Antibody Fv variants against a YlxP-like protein

The target was a YlxP-like protein from Actinomycetota. Its modelled site spanned strands, loops and parts of helices, with acidic and basic side chains interspersed among small hydrophobic patches.

Target sequence: MFTGILTLDLRLGDVHSLKEKRGVVRPILAEVRRRFEVAVAEVGHLDLHRRSLIGVAVIAADAAHCRHVLEACERWVADRPDVELLSAHQRLVGEEDDE

Starting antibody Fv: VH: EVQLVESGGGLVQPGGSLRLSCAASGFAFEYRYMNWVRQAPGKGLEWVGDINAKNISYTTHYAESVKGRFTISRDDSKNSLYLQMNSLKTEDTAVYYCARGHFGGGGSSRRKNNENPWGQGTTVTVSS VL: DIVMTQTPLSLSVTPGQPASISCKSSQSLVLDGDFTYLNWVLQKPGQSPQRLIYEVSKRDSGVPDRFSGSGSGTDFTLKISRVEAEDVGVYYCMQDLGLPTFGQGTKLEIK

Predicted starting complex, target first:
Amino acid sequence: MFTGILTLDLRLGDVHSLKEKRGVVRPILAEVRRRFEVAVAEVGHLDLHRRSLIGVAVIAADAAHCRHVLEACERWVADRPDVELLSAHQRLVGEEDDE
Amino acid sequence: EVQLVESGGGLVQPGGSLRLSCAASGFAFEYRYMNWVRQAPGKGLEWVGDINAKNISYTTHYAESVKGRFTISRDDSKNSLYLQMNSLKTEDTAVYYCARGHFGGGGSSRRKNNENPWGQGTTVTVSS
Amino acid sequence: DIVMTQTPLSLSVTPGQPASISCKSSQSLVLDGDFTYLNWVLQKPGQSPQRLIYEVSKRDSGVPDRFSGSGSGTDFTLKISRVEAEDVGVYYCMQDLGLPTFGQGTKLEIK
Repeated sequence: MFTGILTLDLRLGDVHSLKEKRGVVRPILAEVRRRFEVAVAEVGHLDLHRRSLIGVAVIAADAAHCRHVLEACERWVADRPDVELLSAHQRLVGEEDDE
Repeated sequence: EVQLVESGGGLVQPGGSLRLSCAASGFAFEYRYMNWVRQAPGKGLEWVGDINAKNISYTTHYAESVKGRFTISRDDSKNSLYLQMNSLKTEDTAVYYCARGHFGGGGSSRRKNNENPWGQGTTVTVSS
Repeated sequence: DIVMTQTPLSLSVTPGQPASISCKSSQSLVLDGDFTYLNWVLQKPGQSPQRLIYEVSKRDSGVPDRFSGSGSGTDFTLKISRVEAEDVGVYYCMQDLGLPTFGQGTKLEIK
């Protein structure tokens, strides 16, 4: 069993309040969750108007599937016209082999 | 290519009204902040106001000099930005430009869609 | 409102010589730790404004490398290493940290 974790650091556009930020970020979270069937949340930069850190997690039987899903999430977010992807970090966590 | 074309300028008396339009093409208009900027004859640039995208509820902001008199709106199905100007004063005489919001966003980061296009402007003259 | 103050307001330069324009903001233009929301805009005679520099020092596409921006916090500078006849016009600094505001403009002329 593998857990894939992806963090996406985003810069947002002309956003002047946390209310306006939520209007950009919440649709992104909803679409990523729906399209890729992953766990997703804003996990950092919560008090910043024009920045957001998005965390994505997926569980699968094999590491290649985790990587493919996370790469698709990253690509979809990077192609959005309303954000700039500053960095993306992927991490895989496997079960220890005890068999 | 990215294009912005303003229209609707003209001569109007003080106290009158006028509606400006900006036709946009070549980019995902529905995702972008849009601005109005004006320039009085022989003067510098003055930001007039902006309007957000639909996912930020089309929130608007205005310069104090126009607040309460000007209204910015947009129609994403027509890729069009509007400026409704009411209770016009002689100091509103200017060339009016529309401009796309610029920062590093508003497009795929891989394409670096940071261009800040301005239209050619439309002239509004307020005089008696 | 963030006030932007430019000096000089007028500049007359011999072709081939350098030019320097200063811009000061009434408050820091840094947001979100690392981003500085300072831009330079040129309006050539009879033309619409065009952005030259964004984020203090980043040149827009097609802007010659003789244009350079620098500065931090509240103090910013636009430099032209060798002024050419095509560089004439009015230069504005502009901030978009808050509601956008422009400096008064600096008119550049060839001597």

All structures and effects on binding described here were computed by a model that predicts structures, and none was measured at the bench. Heavy- and light-chain residues carry the prefixes H: and L:, while target residues have none. Numbering is sequential along each chain and follows no antibody scheme. Each round was built on and compared with the working design, meaning the best variant up to that point.

1. H:Y33F/H:N52D/L:D32R scored far below the starting design. Originally, H:Tyr33 lay against Asp14 and His16 and hydrogen-bonded to Glu20 and the Asp14 backbone. H:Asn52 also bonded to Glu20, and L:Asp32 rested on Leu48. The variant could not be placed reliably, so its contacts were unknown. Removing the tyrosine hydroxyl and putting an acid beside Glu20 may both have hurt, but no replacement was tested separately.

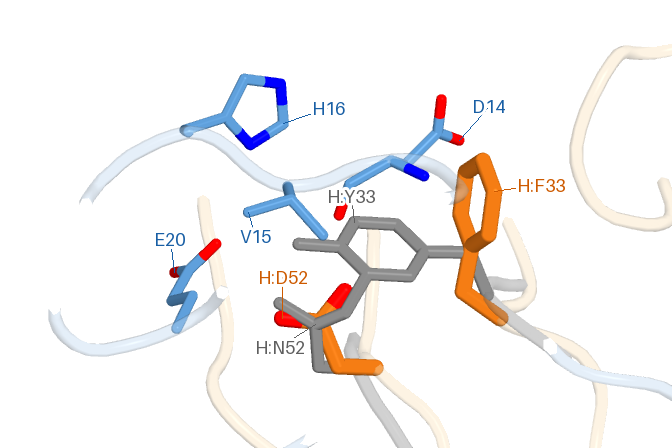
H:Y33F/H:N52D laid onto the earlier pose near Asp14, His16 and Glu20, with old side chains gray, new ones orange and target residues blue. Here and below, any dashes link polar atoms that lie close in one sampled model; some don't hold up in repeat predictions, and the text doesn't count them.

2. With L:D32A alone, predicted affinity fell steeply. The aspartate, in CDR-L1, had leaned on Leu48, and with alanine the model found no convincing arrangement of the complex. Leucine offers no charge to pair with, so the loss may have reflected reduced side-chain bulk or an altered loop shape.

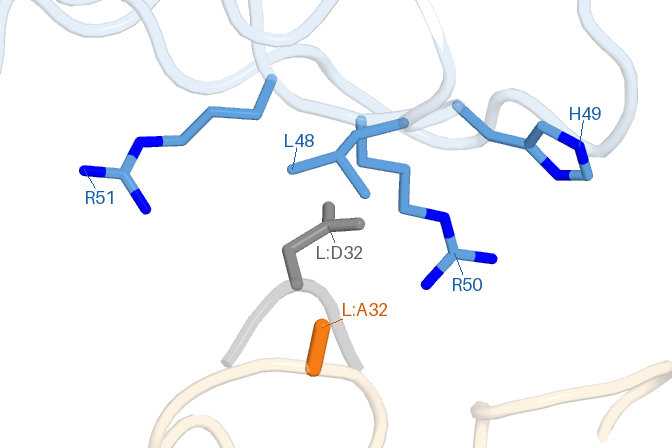
L:D32A superimposed on the earlier pose, beside Leu48, His49, Arg50 and Arg51.

3. H:N52F/H:N55R/L:F35Y made the antibody much less likely to bind, by the model. In CDR-H2, H:Asn52 had hydrogen-bonded to Glu20 and H:Asn55 to the Gly23 backbone. In CDR-L1, L:Phe35 had nestled against Arg11, Arg51 and Leu86. No dependable pose emerged afterwards. Phenylalanine cannot reproduce an amide's hydrogen bonds, and each new side chain was larger, so lost bonding and crowding were both plausible causes.

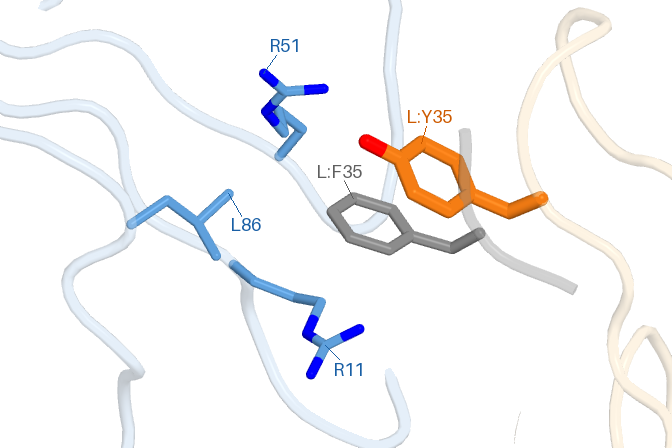
L:F35Y laid onto the earlier pose among Arg11, Arg51 and Leu86.

4. After H:N52D/H:G101L/H:F103Y, predicted affinity dropped sharply, and the start remained the working design. H:Asn52 had bonded to Glu20, while in CDR-H3 H:Gly101 had grazed Asp14 and H:Phe103 had covered Gly13. The variant's placement was too uncertain to interpret. Aspartate might have repelled Glu20, or leucine might have lacked room near Asp14, but the combination left the cause open.

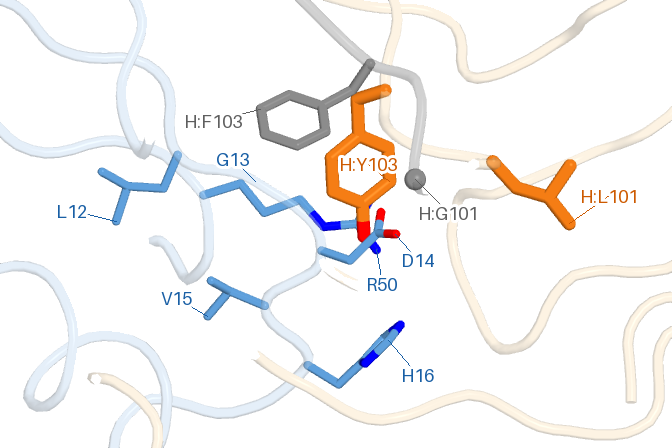
H:G101L/H:F103Y overlaid on the earlier pose, with Gly13, Asp14, His16 and Arg50.

5. H:Y33K/H:N113Y/L:D32I scored above the start and became the working design. H:Lys33, in CDR-H1, still lay against Asp14 and His16, but it lacked the tyrosine's bond to Glu20 and bonded to Asp14 through its own backbone. H:Tyr113 brushed Asp14, Pro81 and Asp82, where asparagine had made no lasting contact, and L:Ile32 only skimmed Leu48. The pose shifted as well. H:Arg32 formed a salt bridge with Asp14, H:His102 took over from H:Phe103 on Gly13, the L:Gly33 backbone bonded to Arg51, and L:Leu31 left Arg50. Extra positive charge may have suited the acidic surroundings of Asp14, although the gain belonged to the replacements as a set.

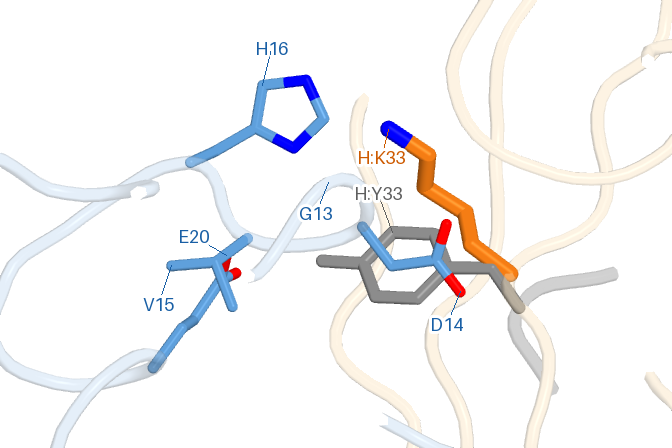
H:Y33K beside Gly13, Asp14, His16 and Glu20.

6. H:N55G/H:Y113N/L:F35Y brought a large fall in predicted affinity. In the working design, H:Asn55 had lightly touched Gly23, Val24 and Asp82, H:Tyr113 had made only glancing contacts, and L:Phe35 had kept its place against Arg11, Arg51 and Leu86. The model could not settle the variant on the target. Glycine may have loosened CDR-H2, or the added hydroxyl at L:35 may have fitted poorly. The cost of reverting H:113 could not be separated from these possibilities.

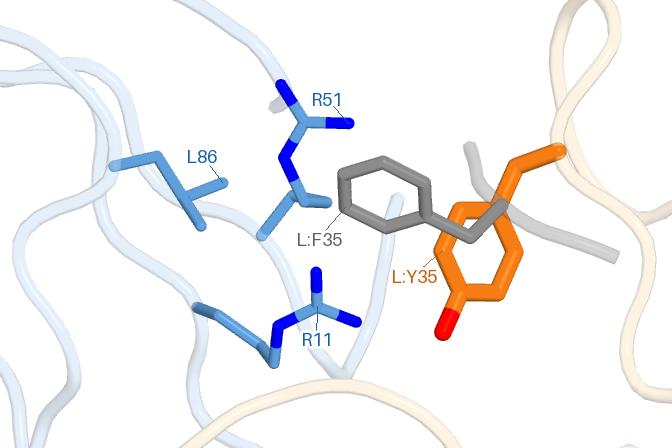
L:F35Y mapped onto the earlier pose, with Arg11, Arg51 and Leu86.

7. The variant H:N55I/L:G33D/L:F35Y scored far below the working design. H:Asn55 had made light contacts, L:Gly33 had bonded through its backbone to Arg51, and L:Phe35 had lain against that same arginine. No trustworthy pose was available to show what replaced them. Tyrosine at L:35 had now appeared in three large losses, but always alongside a replacement of H:Asn55, so either position could have been responsible.

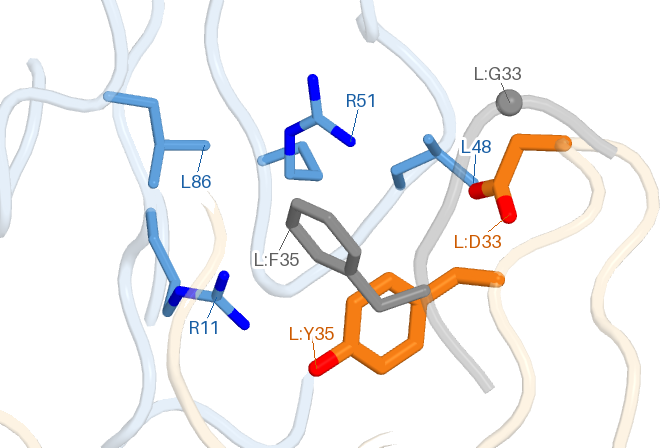
L:G33D/L:F35Y laid onto the earlier pose near Arg11, Leu48, Arg51 and Leu86.

8. H:G101K on its own made binding far less likely, by the model. The glycine had sat just within reach of Asp14, and the lysine variant had no reliable placement. A positive charge near an acid can look attractive, but glycine needs little space and permits backbone angles that other residues resist. A need for that compactness or flexibility would also fit round 4, which included leucine here.

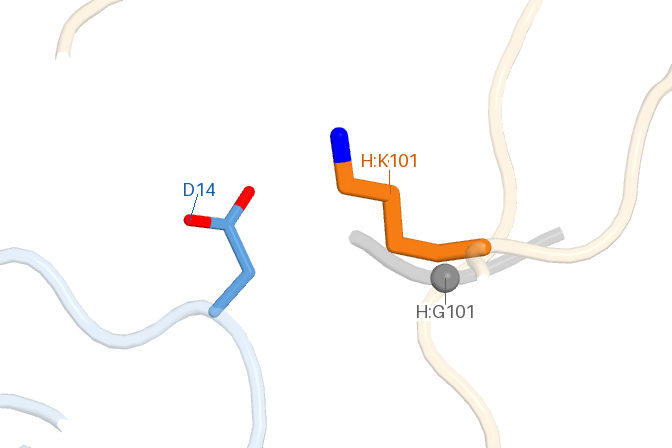
H:G101K next to Asp14.

9. With L:I32D/L:G33D/L:D34G, predicted affinity rose, and all three replacements were carried forward. The restored L:Asp32 skimmed Leu48 as isoleucine had. L:Asp33 kept the backbone bond to Arg51 and now also pressed against that residue, whereas L:Gly34 gave up the aspartate's contact with Leu48. In the heavy chain, H:Lys33 took over the Asp14 salt bridge from H:Arg32, which settled on Pro81. H:Asp50 came close to the like-charged Asp14, and H:Asn52 lost its bond to Glu20. L:Lys58 also moved away from Arg11. Shifting the acid and glycine along CDR-L1 may have fitted the loop better to the basic patch around Arg51. Aspartate at L:33, part of the loss in round 7, was evidently acceptable in this setting.

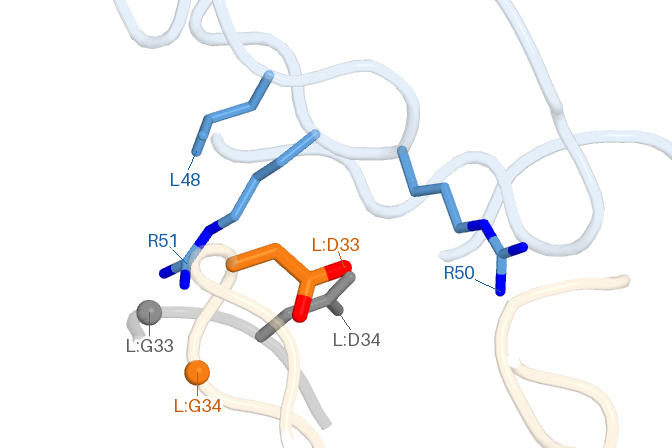
L:G33D/L:D34G near Leu48, Arg50 and Arg51, with the old binder laid onto the new pose.

10. H:N55F/H:R111Y/L:L99D scored below the working design. H:Asn55 had been resting on Gly23 and bonding to its backbone, whereas phenylalanine lay against Val24 and Asp82. Neither residue at H:111 engaged the target steadily, and L:Asp99 lost the leucine's faint contact with His16. H:Arg32 also left Pro81, H:Ile56 left Val24, and H:His102 lost a bond to the Asp14 backbone. The new ring may have displaced its neighbour from Val24 while sacrificing a hydrogen bond, though its effect was not isolated.

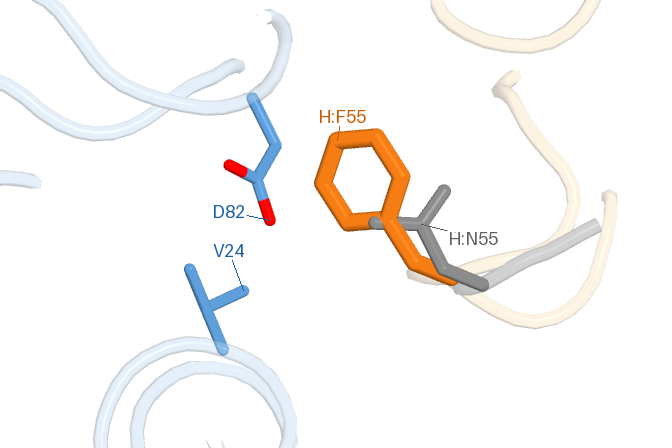
H:N55F by Val24 and Asp82, with the old binder superimposed on the new pose.

11. L:F35P sent predicted affinity far down. The phenylalanine had been lying against Arg11 and Leu86, and the proline variant gave no credible pose. Proline removes the aromatic ring, but it also restricts the backbone and eliminates its amide hydrogen. This round alone could not distinguish lost packing from distortion of CDR-L1.

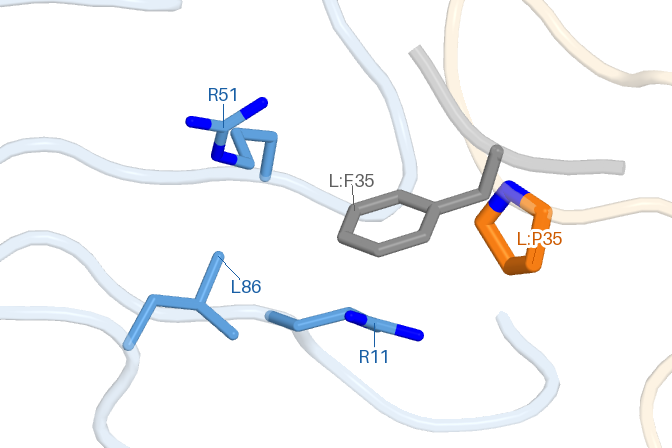
L:F35P with Arg11, Arg51 and Leu86.

12. H:R111K left predicted affinity about level and was not kept. Neither arginine nor lysine at this CDR-H3 position held a steady contact with the target, consistent with tolerance of a swap that preserved charge. Nearby, H:Gly107 gained a backbone-to-backbone hydrogen bond with Asp82, while H:His102 lost its bond to the Asp14 backbone.

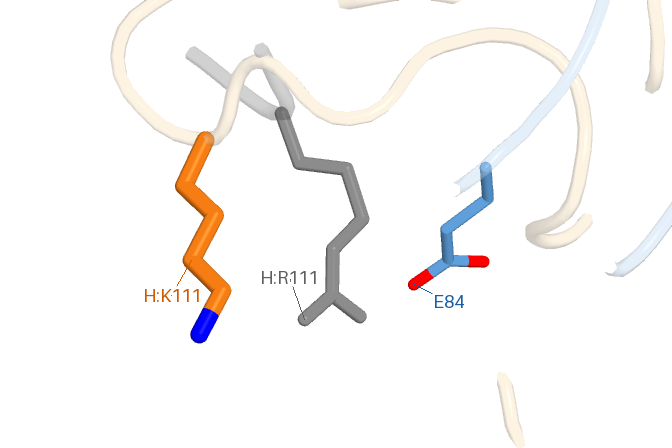
H:R111K shown with Glu84.

13. L:D96N made the antibody more likely to bind, by the model, and entered the working design. The aspartate, in CDR-L3, had bonded through its backbone to Arg50. Asparagine retained that link and also lay against Asp14 and hydrogen-bonded to it. An amide is about the same size as a carboxylate but can donate a hydrogen bond to an acid without repelling it, which probably explained the gain. Elsewhere, H:Asp50 no longer sat close to Asp14, although the H:Lys33 salt bridge and the packing of H:Asn55 against Gly23 were also lost.

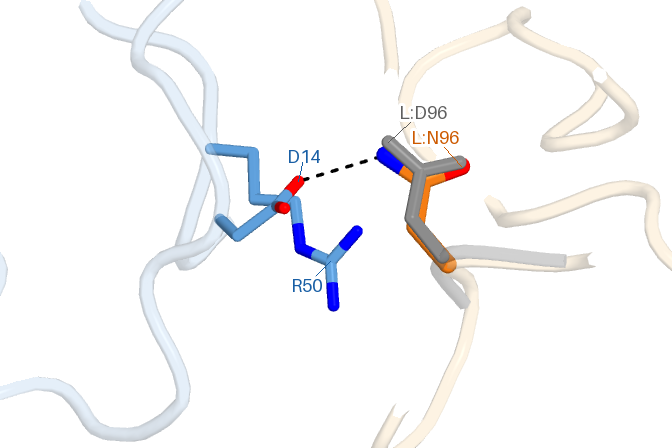
L:D96N alongside Asp14 and Arg50.

14. L:Y37D scored far below the working design. The CDR-L1 tyrosine had lain against Arg11 and Arg50, and aspartate exchanged that packing for a salt bridge with Arg50. H:His102 lost its bond to the Asp14 backbone, and L:Asn96 no longer rested on Asp14. New contacts from H:Lys33 to Asp14 and from H:Ser108 to Pro81 did not compensate. Arginine offers a flat head and an aliphatic stem as well as a charge, and a broad ring apparently suited this spot better than a short acid.

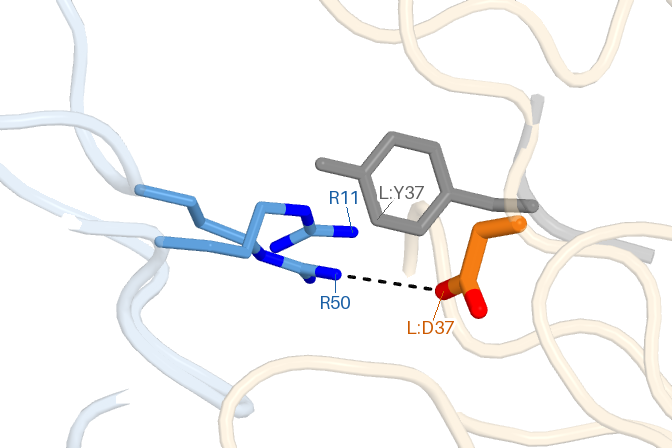
L:Y37D with Arg11 and Arg50.

15. With L:F35A, predicted affinity was essentially unchanged, and the working design kept phenylalanine. The ring had contacted Arg11, Arg51 and Leu86, whereas alanine merely grazed Arg11. H:Tyr31 also lost its packing against Pro81, as did L:Asp32 against Leu48 and L:Tyr37 against Arg11. Meanwhile, H:Arg32 reached Asp82, and H:Ser108 and H:Arg110 engaged Ala78, perhaps offsetting those losses. The ring was dispensable here, which suggested that the proline in round 11 had hurt mainly through its backbone constraints.

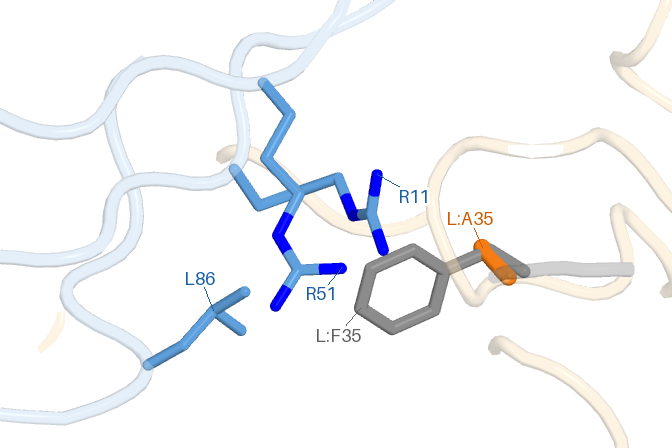
L:F35A beside Arg11, Arg51 and Leu86.

The best design overall was the one from round 13, which differed from the start by H:Y33K/H:N113Y/L:G33D/L:D34G/L:D96N. It scored far above the start in the predictions, and its interface was modelled with moderate confidence.

Final sequence: VH: EVQLVESGGGLVQPGGSLRLSCAASGFAFEYRKMNWVRQAPGKGLEWVGDINAKNISYTTHYAESVKGRFTISRDDSKNSLYLQMNSLKTEDTAVYYCARGHFGGGGSSRRKYNENPWGQGTTVTVSS VL: DIVMTQTPLSLSVTPGQPASISCKSSQSLVLDDGFTYLNWVLQKPGQSPQRLIYEVSKRDSGVPDRFSGSGSGTDFTLKISRVEAEDVGVYYCMQNLGLPTFGQGTKLEIK

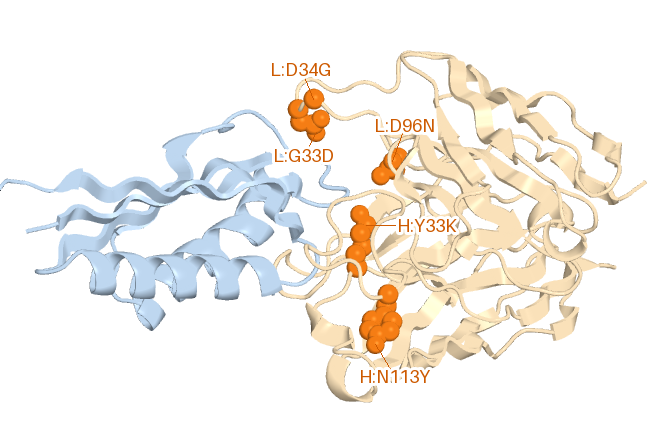
The whole final complex, with the target pale blue, the binder pale orange and side chains that differ from the start as orange spheres.

The predictions favored hydrogen-bond donors around Asp14. The clearest case was a neutral amide at L:96, joined in the final model by H:Lys33, H:His102 and the H:Phe103 backbone. On the basic patch of Arg11, Arg50 and Arg51, they favored an aromatic ring at L:37, accompanied by L:Glu55 pairing with Arg11 and by CDR-L3 backbone bonds to Arg50. The preferred Asp-Asp-Gly stretch at L:32 to L:34 had support only as a group, as did H:Lys33 and H:Tyr113.

The rest of the modelled interface was less directly tested. H:Asn55, H:Ile56 and H:His61 brought polar and aliphatic groups to the helix bearing Glu20, Gly23 and Val24. H:Arg32 and H:Arg110 paired with Asp82 and Asp79, respectively, and small CDR-H3 residues bonded to the target backbone between Ala78 and Leu85.

The replacements that the predictions most clearly disfavored were lysine for the glycine at H:101, alanine at L:32, proline at L:35 and aspartate at L:37. Changes at H:52 and H:55, and tyrosine at L:35, appeared only in losing combinations and warranted caution. Overall, the model favored keeping the glycine near Asp14 and the tyrosine against the arginines over trading either for a complementary charge.